# Side-chain changes in a minibinder against the toxin HigB-2

The surface of HigB-2 covered by the binder was largely helical, with exposed aromatic and aliphatic side chains set among acidic and basic ones. Neighbouring strands and loops completed the site.

Target sequence: MKLLKWIGSSKKDLRKFPKEVQEAIGFALRRAQEGKKYNNAKRLKGIKATELIERDRSGTYRAVYTTEIKNIVYVLHAFQKKSKRGIKTPIQEINLIKQRLKEVKILNNQVKK

Starting binder, 64 residues: NEEELAKRLLKILRKLKLSKFIERRAPEIVQALIDNGVKTEEEVRKYLIDMWGDIPPGFKKKLQ

Here is the predicted structure of the unmutated complex.
């Protein structure tokens, strides 16, 4: 089973979500650790990361993680998409995801296991 | 067989009355339990604690 690691403020940000959203994302992350896929999780275009979308009465919540670096699930970002149109991930969130993915790659190139 | 195990695990989840998420997503949770070789109520409790831990806060306390 893969390990779970949290990048930057991702865990702190997730814990601010409604409790049912935290439960849903926690289950999806556990299934990712077990090598299983989740129905509302899609690969981000052009990025080696998966975006999980969870809807709630208070809004739409997203968690972004990667499963393709060693035997570790890295949670890169968690955020609420409020006033933005459409289903696209806002560019500000994309930029943060890319930055944190670069940090994970640097970490794994410098620290073996 | 697996169908009988699924029925037993579903009854265990309903008996625990943990959250609306578990009630709404019980079939998916039962499949995860089966995939992990979980068969008894004590094993169900351990799996759920390991899964959620401190996310959300206080989940572990509900299973005590």

All structures and effects on binding described here came from computation and scoring, not from experiment. Each trial made one change to the template, the best design up to that point.

## Helix 2 and the facing target helix

Trial 1 made E28H in binder helix 2, where the glutamate lay against target F27. The predicted effect was negative. Histidine also touched F27, so the contacts did not explain the difference.

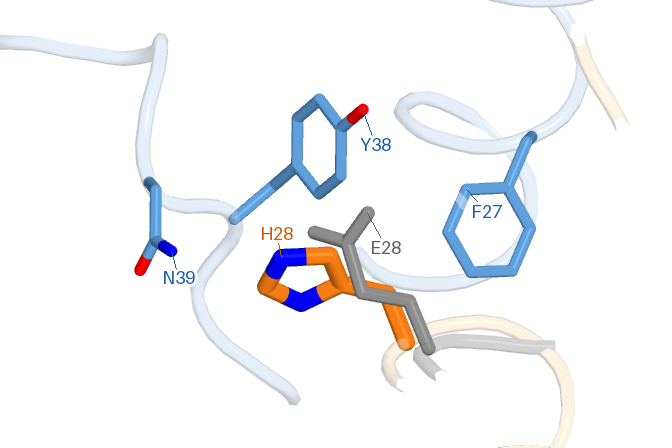
E28H beside target F27 and Y38, with the old side chain gray, the new one orange and target residues blue. Dashes in these pictures mark polar contacts in a single prediction; the text counts only contacts that most of the models share.

In trial 2, F21E replaced a helix 2 ring that rested on target E23, A24 and F27. Predicted affinity fell. The glutamate kept A24 but sat close to target E20 and E54, and binder R24 lost its salt bridge to E20. Charge repulsion probably compounded the loss of aromatic packing.

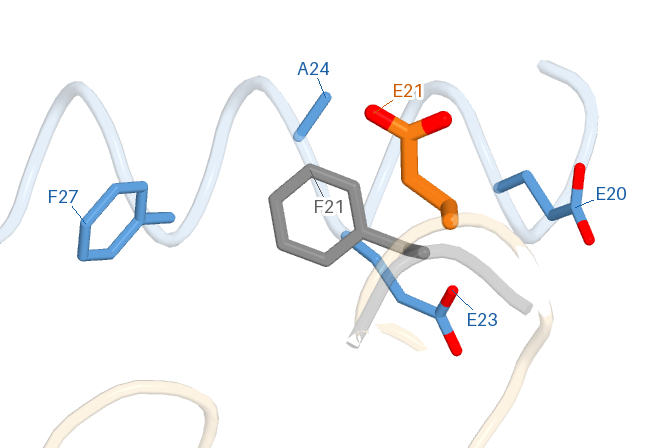
F21E with target E20, E23, A24 and F27.

Trial 3 introduced D35Y farther along the helix, at an aspartate paired with target R31. The variant was inferior by the score. Tyrosine lay against target E34 and K36 instead, which apparently did not repay the lost salt bridge.

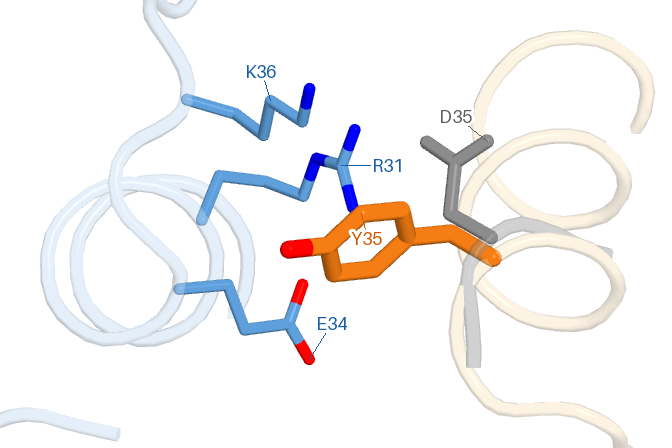
D35Y with target R31, E34 and K36.

Trial 4, F21V, put a small hydrophobic residue in place of the ring covering target E23, A24 and F27. The predicted effect was negative. Valine touched target E20 and A24 but fell short of F27, suggesting that the position needed reach as well as hydrophobicity.

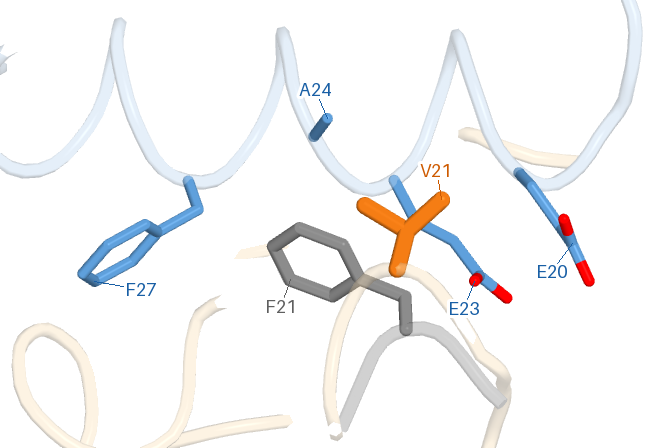
F21V with target E20, E23, A24 and F27.

## Helices 2 and 3 and the loop before them

Trial 5 made I55V in helix 3, shortening a side chain in contact with target W6, K11 and L14. Predicted affinity was essentially unchanged, and the template kept isoleucine. Valine met target L14 and Q22, perhaps a roughly even exchange of packing.

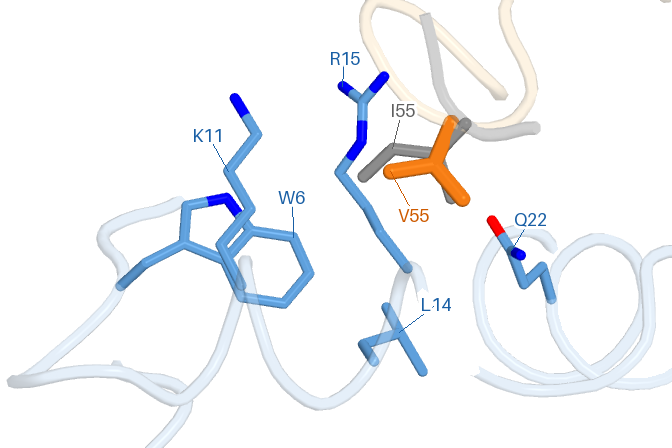
I55V with target W6, K11, L14 and Q22.

In trial 6, E28L replaced the glutamate beside target F27 with a nonpolar residue of similar size. The predicted effect was neutral, and the change was not kept. Leucine maintained the F27 contact, implying that the charge here contributed little on balance.

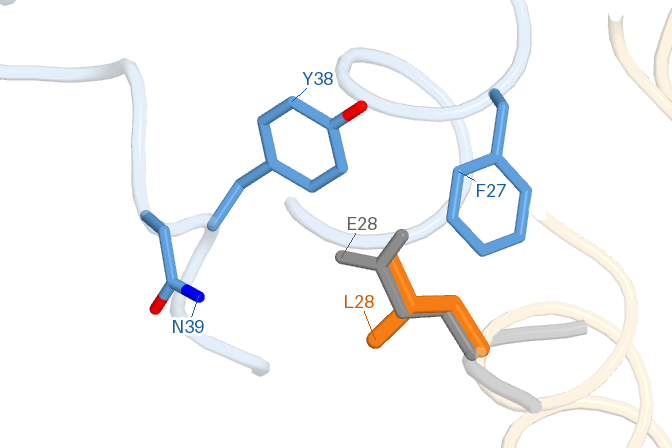
E28L with target F27, Y38 and N39.

Trial 7 placed K17Y in the loop before helix 2, where lysine had no consistent partner on the target. Predicted affinity rose, and the variant became the template. Tyrosine lay against target E23 and hydrogen-bonded to it. Its rigid ring and hydroxyl probably offered a steadier contact than flexible lysine could.

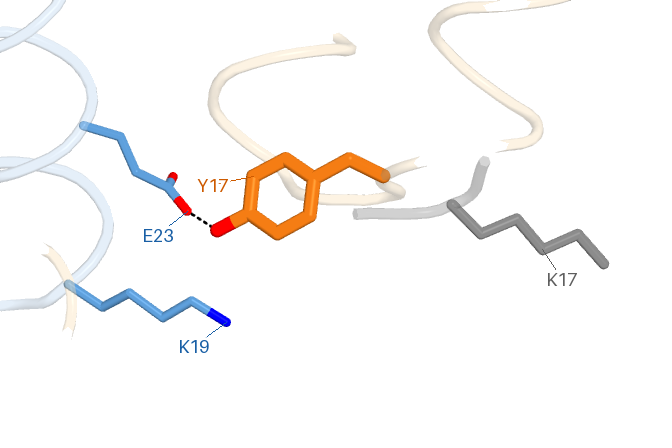
K17Y with target K19 and E23, the old binder overlaid on the new pose.

Trial 8 made N36Y in helix 2, at an asparagine hydrogen-bonded to target E34. The variant was about level by the score and was not adopted. Tyrosine packed against E34, possibly compensating for the missing bond, while binder D54 formed a salt bridge with target K11.

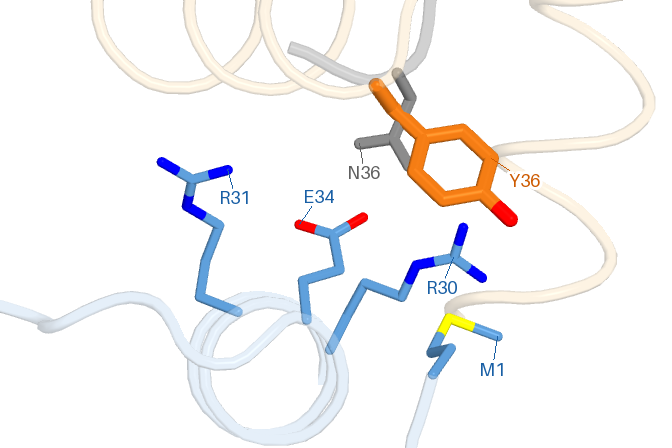
N36Y with target R30, R31 and E34.

In trial 9, W52Y altered a helix 3 tryptophan that covered target E23 and G26 and hydrogen-bonded to the E23 backbone. Predicted affinity fell. Tyrosine preserved all these contacts, leaving the cause unclear. The broader indole may have better covered the surface that glycine, lacking a side chain, left open.

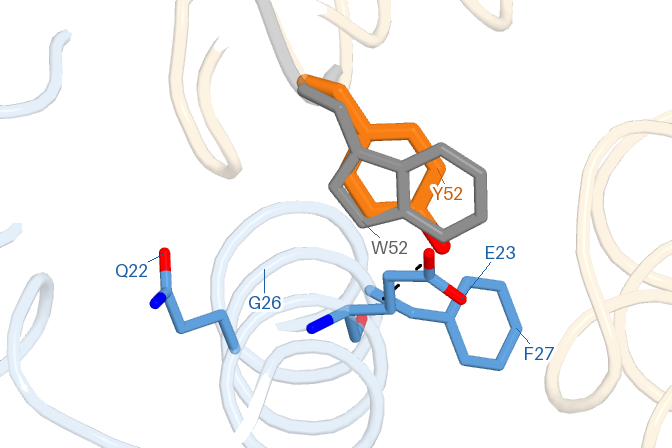
W52Y with target Q22, E23, G26 and F27.

Trial 10 introduced D50G at a helix 3 residue that only grazed target R30. The predicted effect was strongly negative. The glycine backbone bonded to R30, but binder W52 lost its hydrogen bond to the backbone of target E23. Glycine favors helices poorly and may have loosened the segment that positioned the tryptophan.

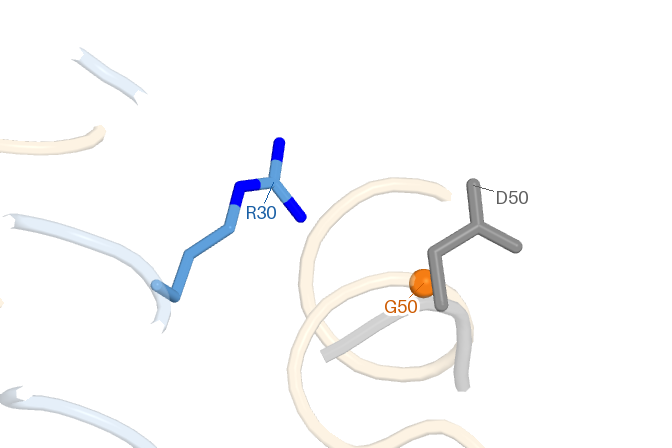
D50G with target R30.

## Around target F27, E23 and E20

Trial 11, E28A, trimmed the glutamate adjoining target F27 to a methyl group. The variant was superior by the score, and E28A joined K17Y in the template. Alanine still touched F27. With leucine neutral and histidine unfavorable, a small, helix-favoring residue seemed to fit best beside the ring. Binder D54 also paired with target K11, but it had done so in trials 8 to 10 without an overall gain.

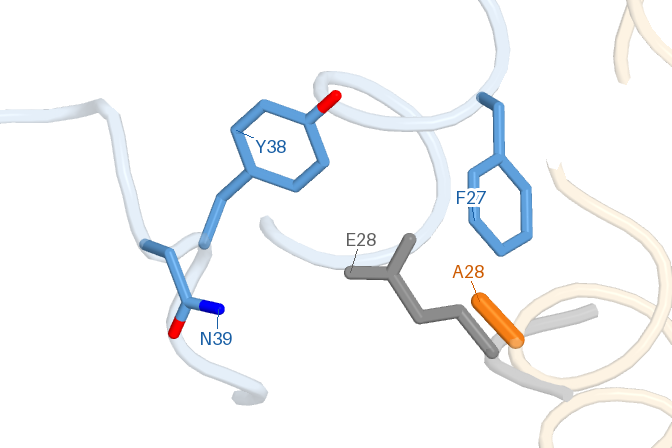
E28A with target F27, Y38 and N39.

In trial 12, I29F enlarged the next binder residue, which also leaned on target F27. Predicted affinity fell sharply. Phenylalanine remained against F27, while distant binder P57 lost contact with target R15. The larger ring may have disturbed the seating of the binder, although the contacts did not establish this.

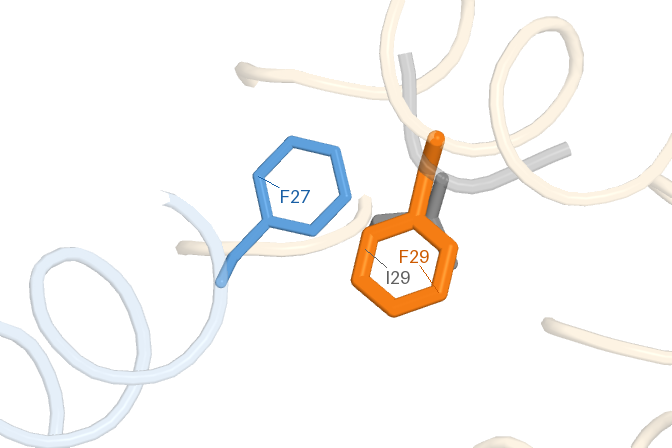
I29F with target F27.

Trial 13 made K20R near the start of helix 2, where lysine rested against target E20. The variant was inferior by the score. Arginine retained both the charge and the contact, and no reason for the decline was evident.

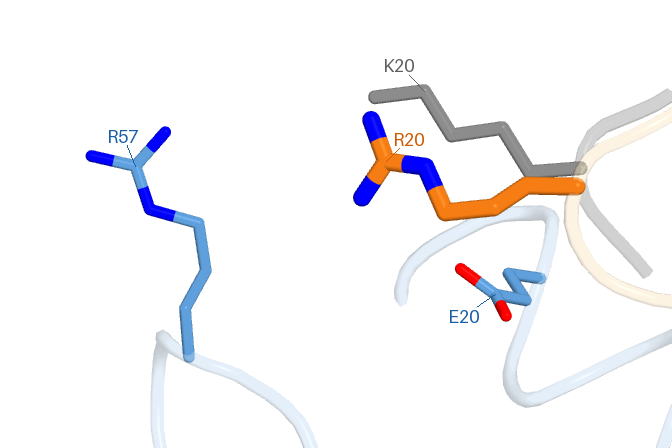
K20R with target E20 and R57.

Trial 14 applied W52Y to the template now carrying A28, again replacing the indole over target E23 and G26. The predicted effect was strongly negative. Tyrosine kept the local packing and backbone bond, but binder Y17 disengaged from target E23, and binder R25 lost its salt bridge to target E54. Tryptophan may therefore have supported contacts beyond its own.

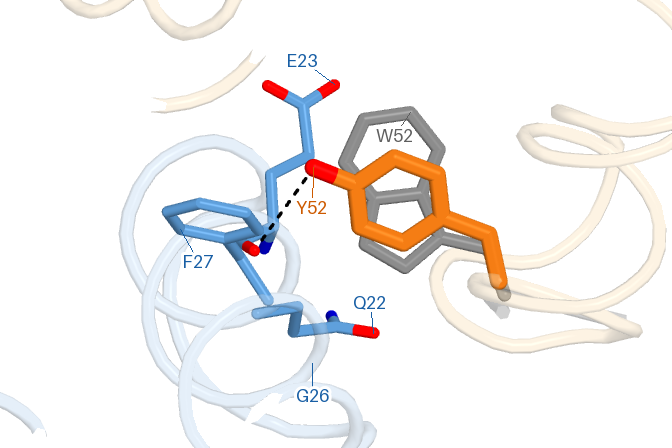
W52Y with target Q22, E23, G26 and F27.

Trial 15 repeated F21V on this template, removing the ring that spanned target E23, A24 and F27. The variant was far inferior by the score. Valine reached target E20, E23 and A24 but again missed F27, consistent with a need for contact between the two aromatic rings.

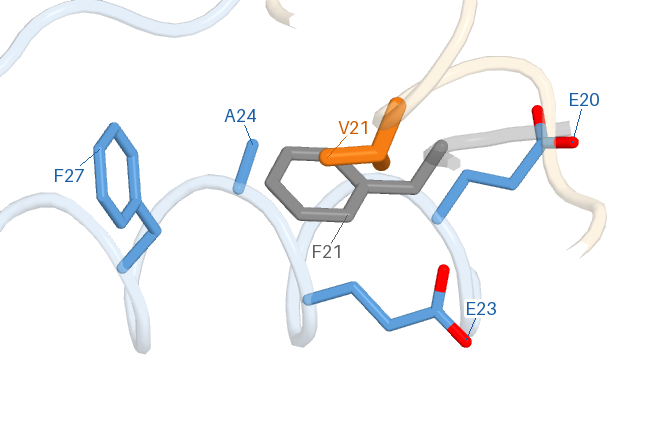
F21V with target E20, E23, A24 and F27.

## Polar surroundings of the central patch

In trial 16, D54E lengthened a helix 3 aspartate that formed salt bridges with target K11 and R15 and bonded to R15 through its backbone. Predicted affinity fell steeply. Glutamate merely brushed K11, and binder I55 also lost contact with that lysine. Because the charge was conserved, the network probably depended on the geometry of the shorter side chain.

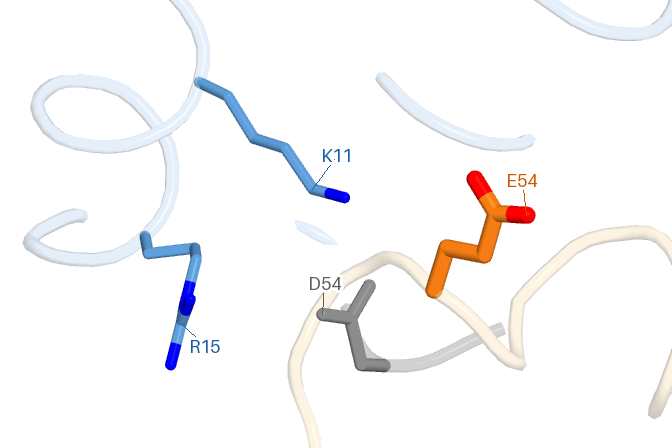
D54E with target K11 and R15.

Trial 17, N36D, converted the amide bonded to target E34 into a carboxylate. The predicted effect was strongly negative. The variant could not be placed reliably on the target, so its contacts remained unknown. Plausibly, aspartate both removed a hydrogen-bond donor and repelled E34, whereas uncharged tyrosine had been tolerated.

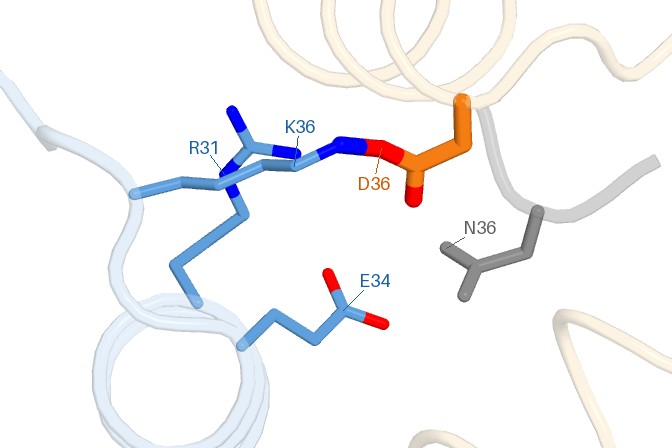
N36D with target R31, E34 and K36.

Trial 18 made P56S in the loop after helix 3, where proline lay against target K19, Q22 and E23. The predicted effect was positive, and the change entered the template. Serine hydrogen-bonded to target K19, and its neighbours rearranged. Binder D54 bonded to target W6, the binder I55 backbone bonded to target R15, and binder M51 reached target G26. In exchange, target R15 lost its salt bridge with binder D54 and its contact with binder P57, and target K11 parted from binder I55. Release of the proline constraint may have let the segment settle more favorably.

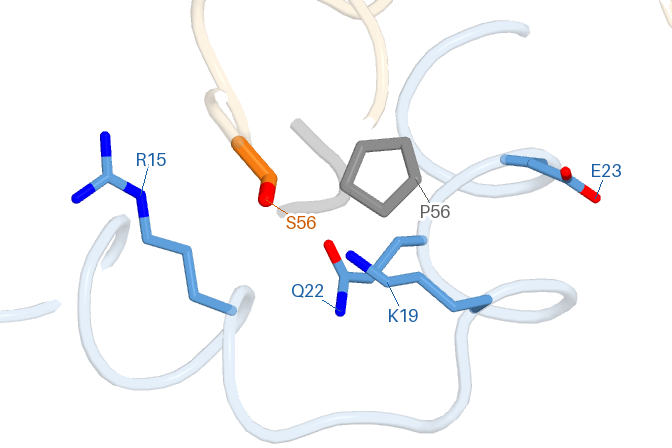
P56S with target R15, K19, Q22 and E23.

In trial 19, F21N substituted a small amide for the ring lying on target E23, A24 and F27. Predicted affinity fell markedly. Asparagine touched and hydrogen-bonded to target E20 instead, and binder D54 lost its bond to target W6. As with glutamate and valine, losing the packing against F27 was a likely cause.

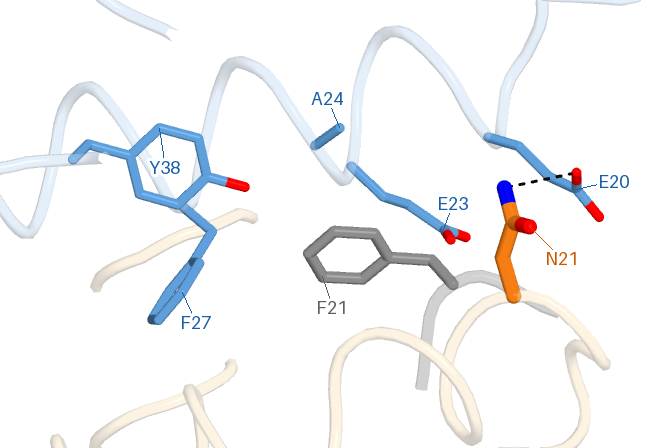
F21N with target E20, E23, A24 and F27.

## The interface as a whole

The best design carried K17Y/E28A/P56S. It was far superior to the starting binder by the score, and its interface was predicted with confidence.

Final binder: NEEELAKRLLKILRKLYLSKFIERRAPAIVQALIDNGVKTEEEVRKYLIDMWGDISPGFKKKLQ

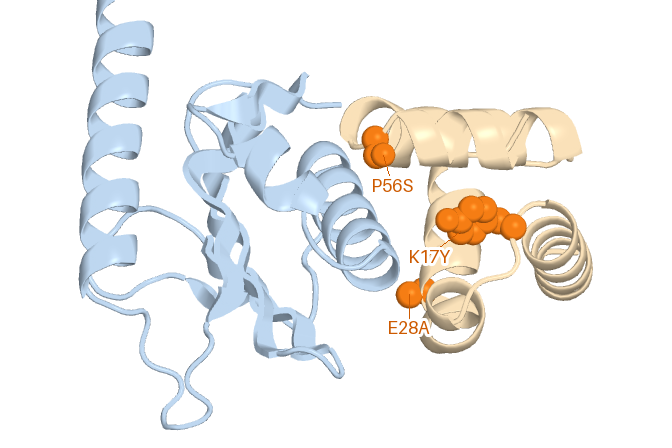
The final complex, with the target pale blue, the binder pale orange and the changed side chains as orange spheres.

The predictions favored a binder that surrounded target F27 with nonpolar side chains of particular sizes: phenylalanine at position 21, alanine at 28 and isoleucine at 29. Tryptophan at 52 was preferred over target G26 and the E23 backbone. Binder A32 and M51 also adjoined F27, and binder R25 and Y47 made polar contacts nearby, but these positions were not varied.

Around that patch, the predictions favored binder tyrosine at 17 for target E23, serine at 56 for target K19, and aspartates at 35 and 54 for target R31 and K11, respectively. They tolerated asparagine or tyrosine at 36 and isoleucine or valine at 55. They disfavored acidic residues at 21 or 36 facing target glutamates, smaller side chains at 21 or 52, rings at 28, 29 or 35, and glycine at 50 within helix 3. Even the charge-preserving changes K20R and D54E lowered predicted affinity, suggesting that this surface selected for side-chain length and shape as well as charge.